Student: The target is a bacterial protein with a HicB-like antitoxin domain. What is its site like?

Tutor: It spans strands, loops and a helical face bearing charged side chains. All structures and binding effects here are computed predictions, not measurements.

Student: The target's sequence is: MLAPDTLSRPEAQVQYHFSAIVGHDAHGYWAKCPELQGCYTQGRTYEEALANLREAVGLHVEDRLALGEDIPQVEAISLITVEVAQ

The starting minibinder, 91 residues long, is: SKEEIEELMKEIYYQLTDEKARKKLVEEFKDFVSRPEVSPLSRDDKSDLVLQKLGLPPVDQGHKYKNYDALFRPARKFVAEVEKEIEKDKQ

Folding the sequences together gives this model.
């Protein structure tokens, strides 16, 4: 029997998807969520910056819901190159 | 300098989160948020302008400063409160 998880499945709790951009500079790693203005975090490592971003995104969502705002969502982000002649 | 900006951020955080200081600041910002060039902006854009009015650089530079997110969130709540007080004054 495979379905103890279907019989004991928790309520669906993950409802939102956000993009994360992680960068690195002379001061360490930074992360941002472009859908949420001002949502920047930092960390000593890639993983720390991203973990901090997850926490910050959660707080932004809580605040927006409490204020009755829509939650910005994206389905996909693509990176493309644009050629420019000089 | 970065150090001066980060010290200013601490003061602004206090102003935005201390109940008495925040209520005084709400009254001071009602005229600013009511300006024709500000009033139609999004809450995000209003929050950016409020923080700039308080002496911070624009939000697109926020990644340069430690704990910027912890400041922008209270700024959004502050703007929401100013907007609510403006609406009360119309009634």
């Amino acid at each position: 029997m495979l379905a103890p998880d279907t019989l004991s499945r928790p309520e669906a709790q993950v409802q939102y998807h956000f993009s994360a951009i992680v960068g690195h500079d002379a001061h360490g790693y930074w992360a941002k969520c472009p859908e949420l203005q001002g949502c920047y975090t930092q960390g000593r490592t890639y993983e720390e910056a991203l973990a901090n971003l997850r926490e910050a995104v959660g707080l932004h969502v809580e605040d927006r819901l409490a204020l009755g705002e829509d939650i910005p969502q994206v389905e996909a982000i693509s990176l493309i190159t644009v050629e420019v002649a000089q | 300098s970065k150090e001066e900006i980060e010290e200013l951020m601490k003061e602004i955080y206090y102003q935005l989160t201390d109940e008495k200081a925040r209520k005084k600041l709400v009254e001071e910002f009602k005229d600013f948020v009511s300006r024709p060039e500000v009033s139609p902006l999004s809450r995000d854009d209003k929050s950016d302008l409020v923080l700039q009015k308080l002496g911070l650089p624009p939000v697109d530079q926020g990644h340069k400063y430690k704990n910027y997110d912890a400041l922008f969130r209270p700024a959004r709540k502050f703007v929401a409160e100013v907007e609510k007080e403006i609406e009360k004054d119309k009634q």

What does the binder edit Phe72Tyr do? Phe72, in helix 5, rests against target Gln37 and Gly38.

Tutor: It is predicted to improve binding and becomes the best design so far, which each new mutant builds on and is compared with. Tyrosine keeps the packing and hydrogen-bonds to target Gln37, as does binder Asp44 through a backbone bond. The added hydroxyl probably secures this target loop.

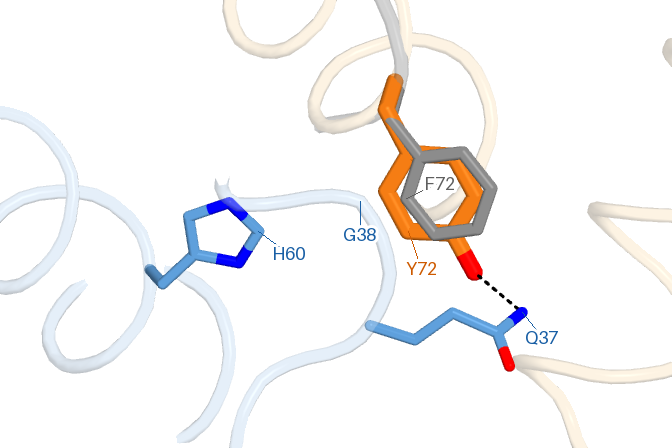
Phe72Tyr, with the old side chain gray, the new one orange, and target Gln37, Gly38 and His60 blue. Only one of the repeated predictions is pictured each time, with dashes for its possible hydrogen bonds; some don't hold up in repeat predictions, and the text doesn't count them.

Student: And Gly62Trp, in helix 4? The glycine grazes target Tyr40.

Tutor: It ranks lower. Tryptophan reaches target Trp30, Lys32 and Tyr40, but binder Val59 loses its hold on target Gln37 and Tyr40. The bulk seems to displace existing contacts.

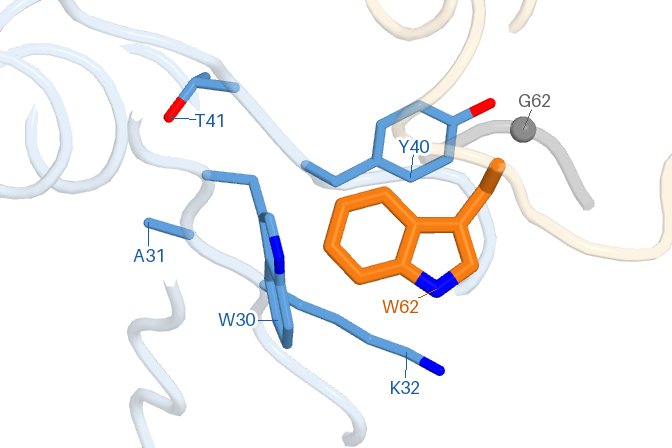
Gly62Trp beside target Trp30, Lys32 and Tyr40.

Student: What about Arg73Ala/Arg76Glu? In helix 5, Arg73 lies against target Leu59 and His60, while Arg76 touches target Arg64 and salt-bridges to Glu69.

Tutor: That comes out far behind in the prediction, with no reliable bound arrangement. Losing positive charge near target Asp63 and Glu69 is a plausible cause.

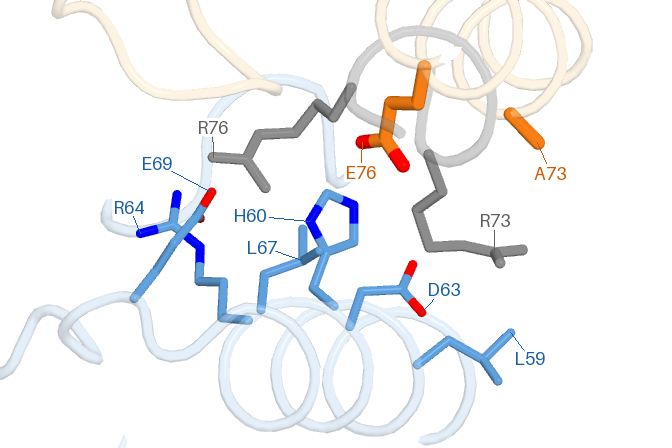
Arg73Ala/Arg76Glu with target His60, Asp63, Arg64 and Glu69.

Student: How does Lys2Val/His63Trp fare? Lys2, in helix 1, skims target His27; His63, in helix 4, meets target Tyr40 and makes a backbone hydrogen bond to Gln42.

Tutor: It ranks higher, and both edits are kept. Val2 has no lasting target contact, while Trp63 lies against target Tyr40. The larger ring may pack better, though neither edit can be credited alone.

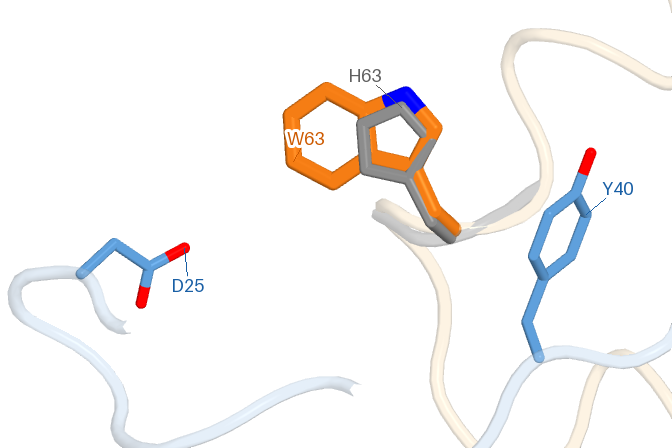
His63Trp near target Asp25 and Tyr40.

Student: And Gly62Asn/Asp69Glu? Gly62 grazes target Tyr40, and Asp69, in helix 5, only brushes target Gly38 to Tyr40, Ala56 and His60.

Tutor: It is predicted to weaken binding greatly. Asn62 makes no steady contact. Glu69 settles against the target and hydrogen-bonds to its His60, but binder Asp44 and Val59 lose backbone bonds. Either larger side chain could be shifting the fit.

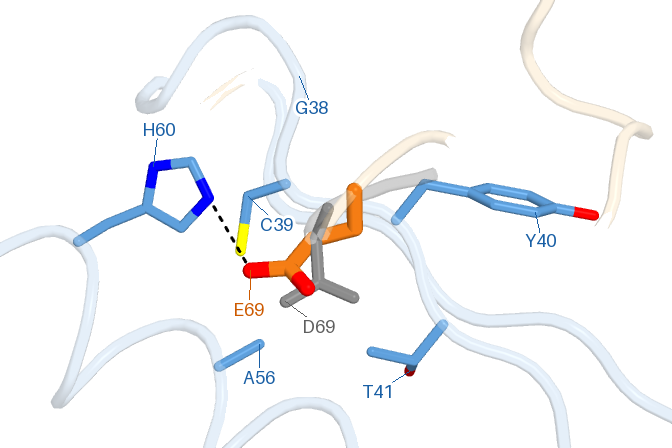
Asp69Glu among target Cys39, Tyr40, Ala56 and His60.

Student: What of Arg43Met/Lys64Met? Arg43, in helix 3, salt-bridges to target Glu69; Lys64, in helix 4, lightly touches target Gln42.

Tutor: The mutant is far inferior by the score and cannot be placed confidently. Methionine cannot form that salt bridge, which may matter, as may losing the lysine.

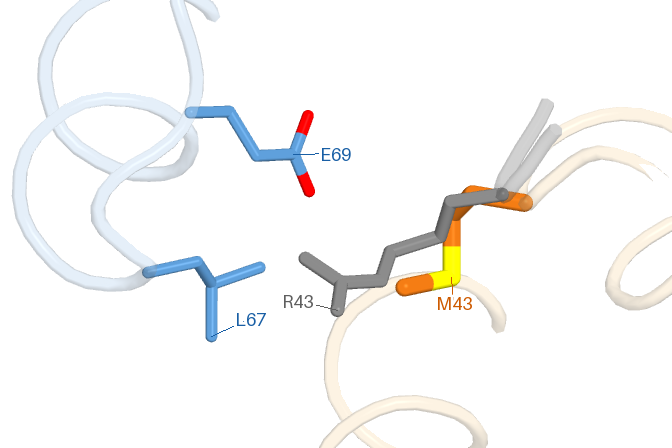
Arg43Met beside target Leu67 and Glu69.

Student: Then Lys64Ala alone, given that light touch on target Gln42?

Tutor: It ranks much lower. Alanine still brushes Gln42, but binder Val59 loses its contacts, and binder Asp45 and Asp48 now bond to target Gln37. The lysine's own contacts don't explain this rearrangement.

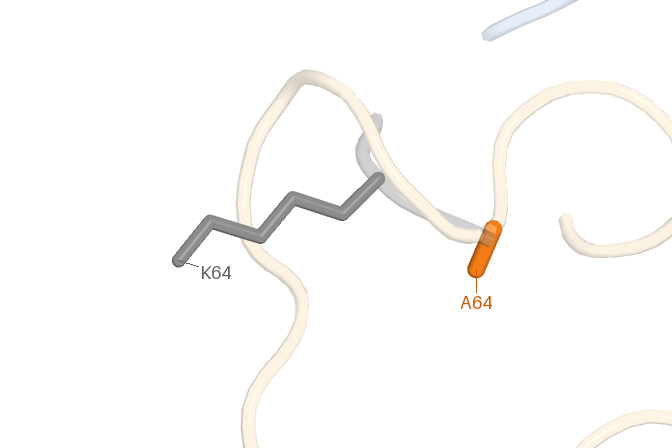
Lys64Ala, with no target residue near enough to draw.

Student: What happens with Tyr72Phe? The tyrosine covers target Gln37 and Gly38 and hydrogen-bonds to Gln37.

Tutor: Predicted binding weakens sharply. Phenylalanine keeps the packing, but that hydrogen bond goes, along with binder Asp44's backbone bond to Gln37. This isolates the hydroxyl's contribution.

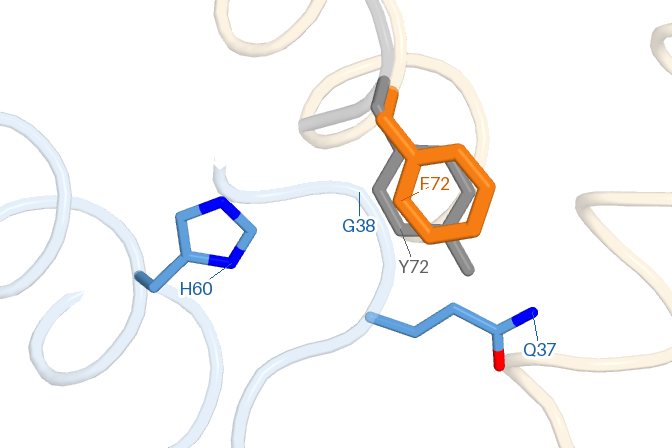
Tyr72Phe against target Gln37 and Gly38.

Student: And Trp63His/Tyr72Phe, also changing the ring that sits on target Tyr40?

Tutor: It falls far behind in the prediction. His63 touches target Tyr40 and makes a backbone bond to Gln42, but the same bonds to target Gln37 vanish. The missing hydroxyl could suffice to explain this.

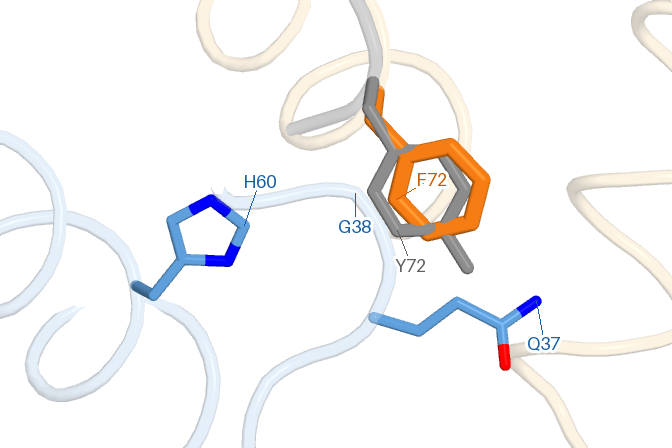
Tyr72Phe with target Gln37, Gly38 and His60.

Student: How does Gly62Trp do with Trp63 next door? The glycine still only skims target Tyr40.

Tutor: It ranks far lower. Trp62 contacts Tyr40 while binder Trp63 loses it, and binder Val59 leaves target Gln37. The two tryptophans appear to compete for one surface.

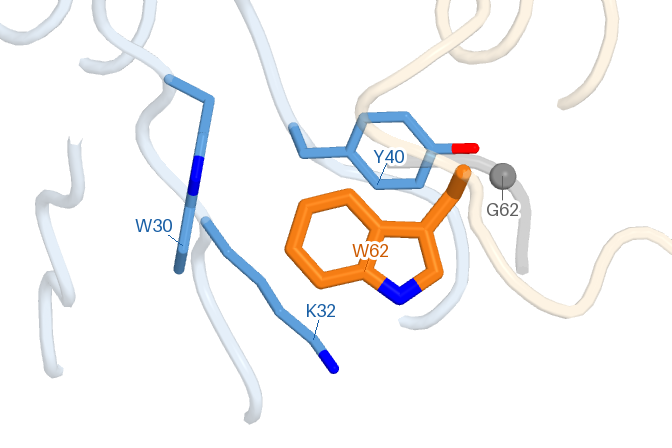
Gly62Trp near target Trp30, Lys32 and Tyr40.

Student: What about Asp60Ile/Arg76Gln? Binder Asp60, in helix 4, hardly reaches target Tyr40; Arg76 pairs with target Glu69 beside the like-charged Arg64.

Tutor: It is predicted to impair binding severely. Ile60 finds no stable partner, and Gln76 merely brushes target His60, Arg64 and Leu67. The lost salt bridge is a likely contributor.

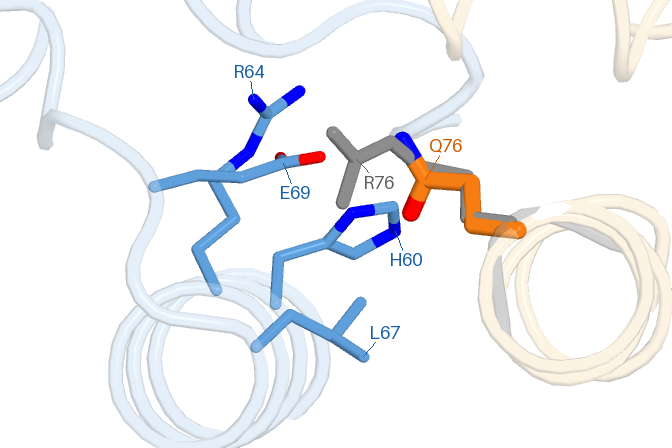
Arg76Gln with target His60, Arg64, Leu67 and Glu69.

Student: And Asp45His/Tyr72Asp? Asp45, in helix 3, grazes target Gln37, which Tyr72 both covers and hydrogen-bonds.

Tutor: By the score it is far inferior, with no dependable placement. Aspartate probably cannot replace the ring's packing or reach, although His45 may share the blame.

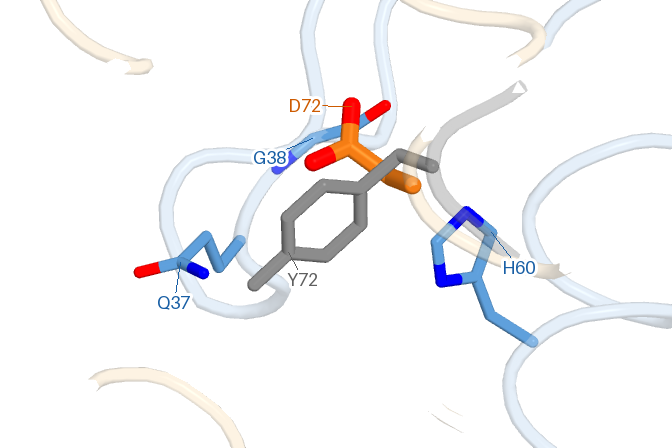
Tyr72Asp beside target Gln37 and Gly38.

Student: What does Asp69Ser/Pro74Ala do in helix 5? Asp69 sits loosely by target Tyr40, His60 and their neighbors; Pro74 has no steady target contact.

Tutor: It comes out ahead in the prediction, and both edits carry forward. Ser69 hydrogen-bonds to target His60, Ala74 stays off the target, and binder Arg73 gains a salt bridge to target Asp63. Serine may fit better, and alanine generally suits helices better than proline, but their effects aren't separated.

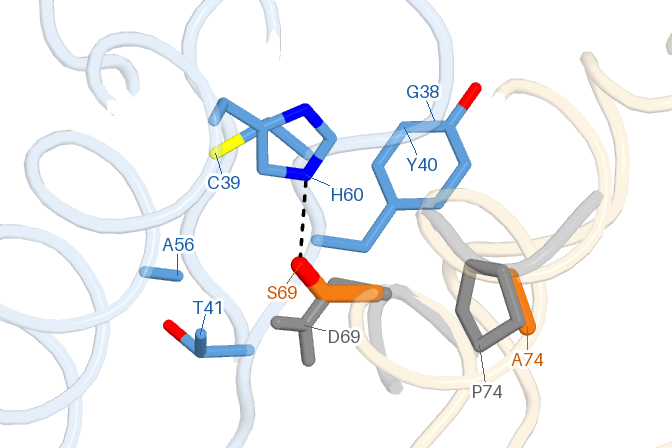
Asp69Ser/Pro74Ala with target Tyr40, Ala56 and His60.

Student: And Lys64Val/Tyr65Leu? Lys64 now has a backbone bond to target Gln42, which the binder's loop residue Tyr65 just reaches.

Tutor: That is predicted to weaken binding. Val64 meets target His27 instead, Leu65 stays marginal, and binder Asp44 and Val59 lose backbone bonds. As with Lys64Ala, helix 4 may be sitting differently.

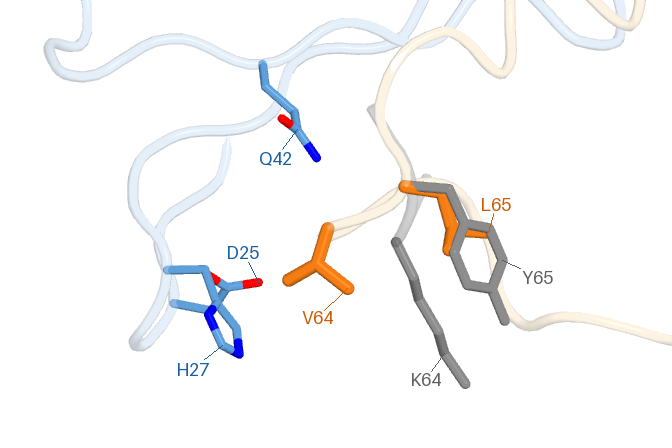
Lys64Val/Tyr65Leu near target Asp25, His27 and Gln42.

Student: How about Tyr68Thr/Tyr72Arg? Tyr68, in helix 5, lies on target Gly38 and Tyr40; Tyr72 holds target Gln37 and Gly38.

Tutor: It ranks lower. Both replacements keep those packing partners, and Arg72 adds target His60, but the tyrosine's hydrogen bond and binder Val59's contacts disappear. Touching the loop is apparently not enough.

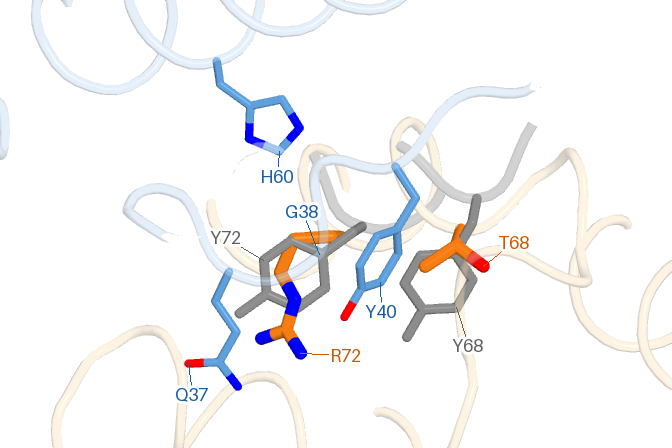
Tyr68Thr/Tyr72Arg against target Gln37, Gly38, Tyr40 and His60.

Student: What about Arg76Gln alone? The arginine still sits between target Arg64 and Glu69.

Tutor: It comes out far behind in the prediction, without a trustworthy bound structure. Pairing with Glu69 presumably outweighs any repulsion from Arg64.

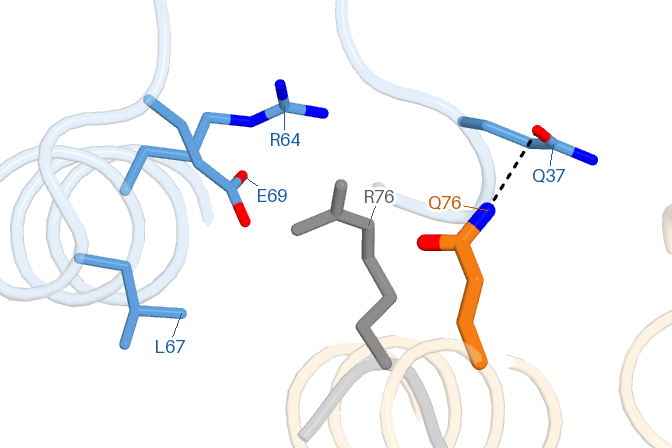
Arg76Gln beside target Arg64, Leu67 and Glu69.

Student: And Val59Ile/Gly62Asp? Val59, in helix 4, rests on target Gln37 and makes a backbone bond to target Tyr40, which Gly62 grazes.

Tutor: It is predicted to impair binding greatly. Asp62 packs against and hydrogen-bonds to Tyr40, but Ile59 has no steady contact. Crowding at position 62 would echo the other replacements there, though isoleucine may also fit poorly.

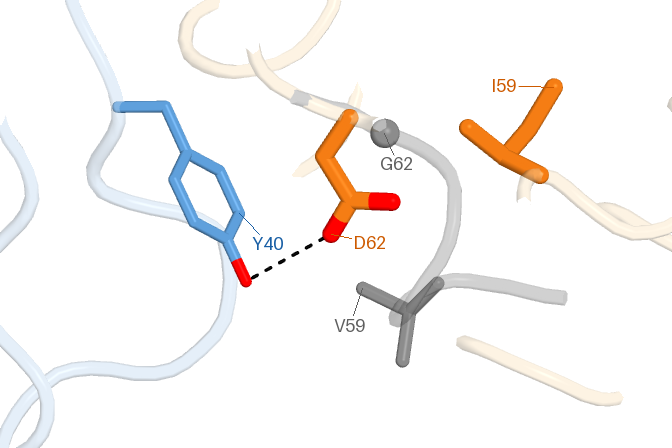
Val59Ile/Gly62Asp by target Tyr40, with the old binder laid onto the new pose.

Student: Which design is best overall?

Tutor: The one carrying Lys2Val/His63Trp/Asp69Ser/Phe72Tyr/Pro74Ala, which ranks far higher than the start and has a confidently predicted interface. Its sequence is: SVEEIEELMKEIYYQLTDEKARKKLVEEFKDFVSRPEVSPLSRDDKSDLVLQKLGLPPVDQGWKYKNYSALYRAARKFVAEVEKEIEKDKQ

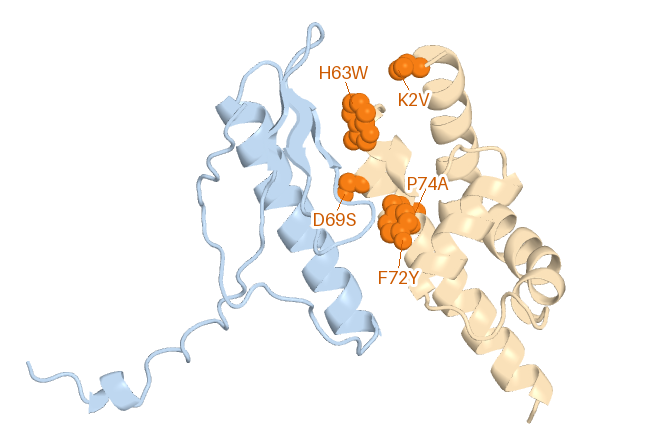
The final complex, target pale blue and binder pale orange, with side chains that differ from the start as orange spheres.

Student: So what does this target want from a binder?

Tutor: The predictions favor aromatic packing combined with well-placed hydrogen bonds around target Gln37 to Gln42. The clearest case is binder Tyr72, whose hydroxyl makes it preferable to phenylalanine. Binder Tyr68 and Trp63 cover target Tyr40, while binder Asp44, Val59 and Lys64 make backbone bonds to target Gln37, Tyr40 and Gln42, respectively. A small polar Ser69 meets target His60, though it and Trp63 each gained favor only alongside another edit.

Across the target's helical face and adjoining loop, they favor positive charge: binder Arg43 and Arg76 pair with target Glu69, and binder Arg73 and Lys77 with target Asp63. Of these, only Arg76 is supported by a single edit.

They disfavor removing those arginines, replacing binder Lys64, or putting tryptophan, asparagine or aspartate in place of binder Gly62. New contacts repeatedly fail to pay when binder Asp44 and Val59 lose theirs.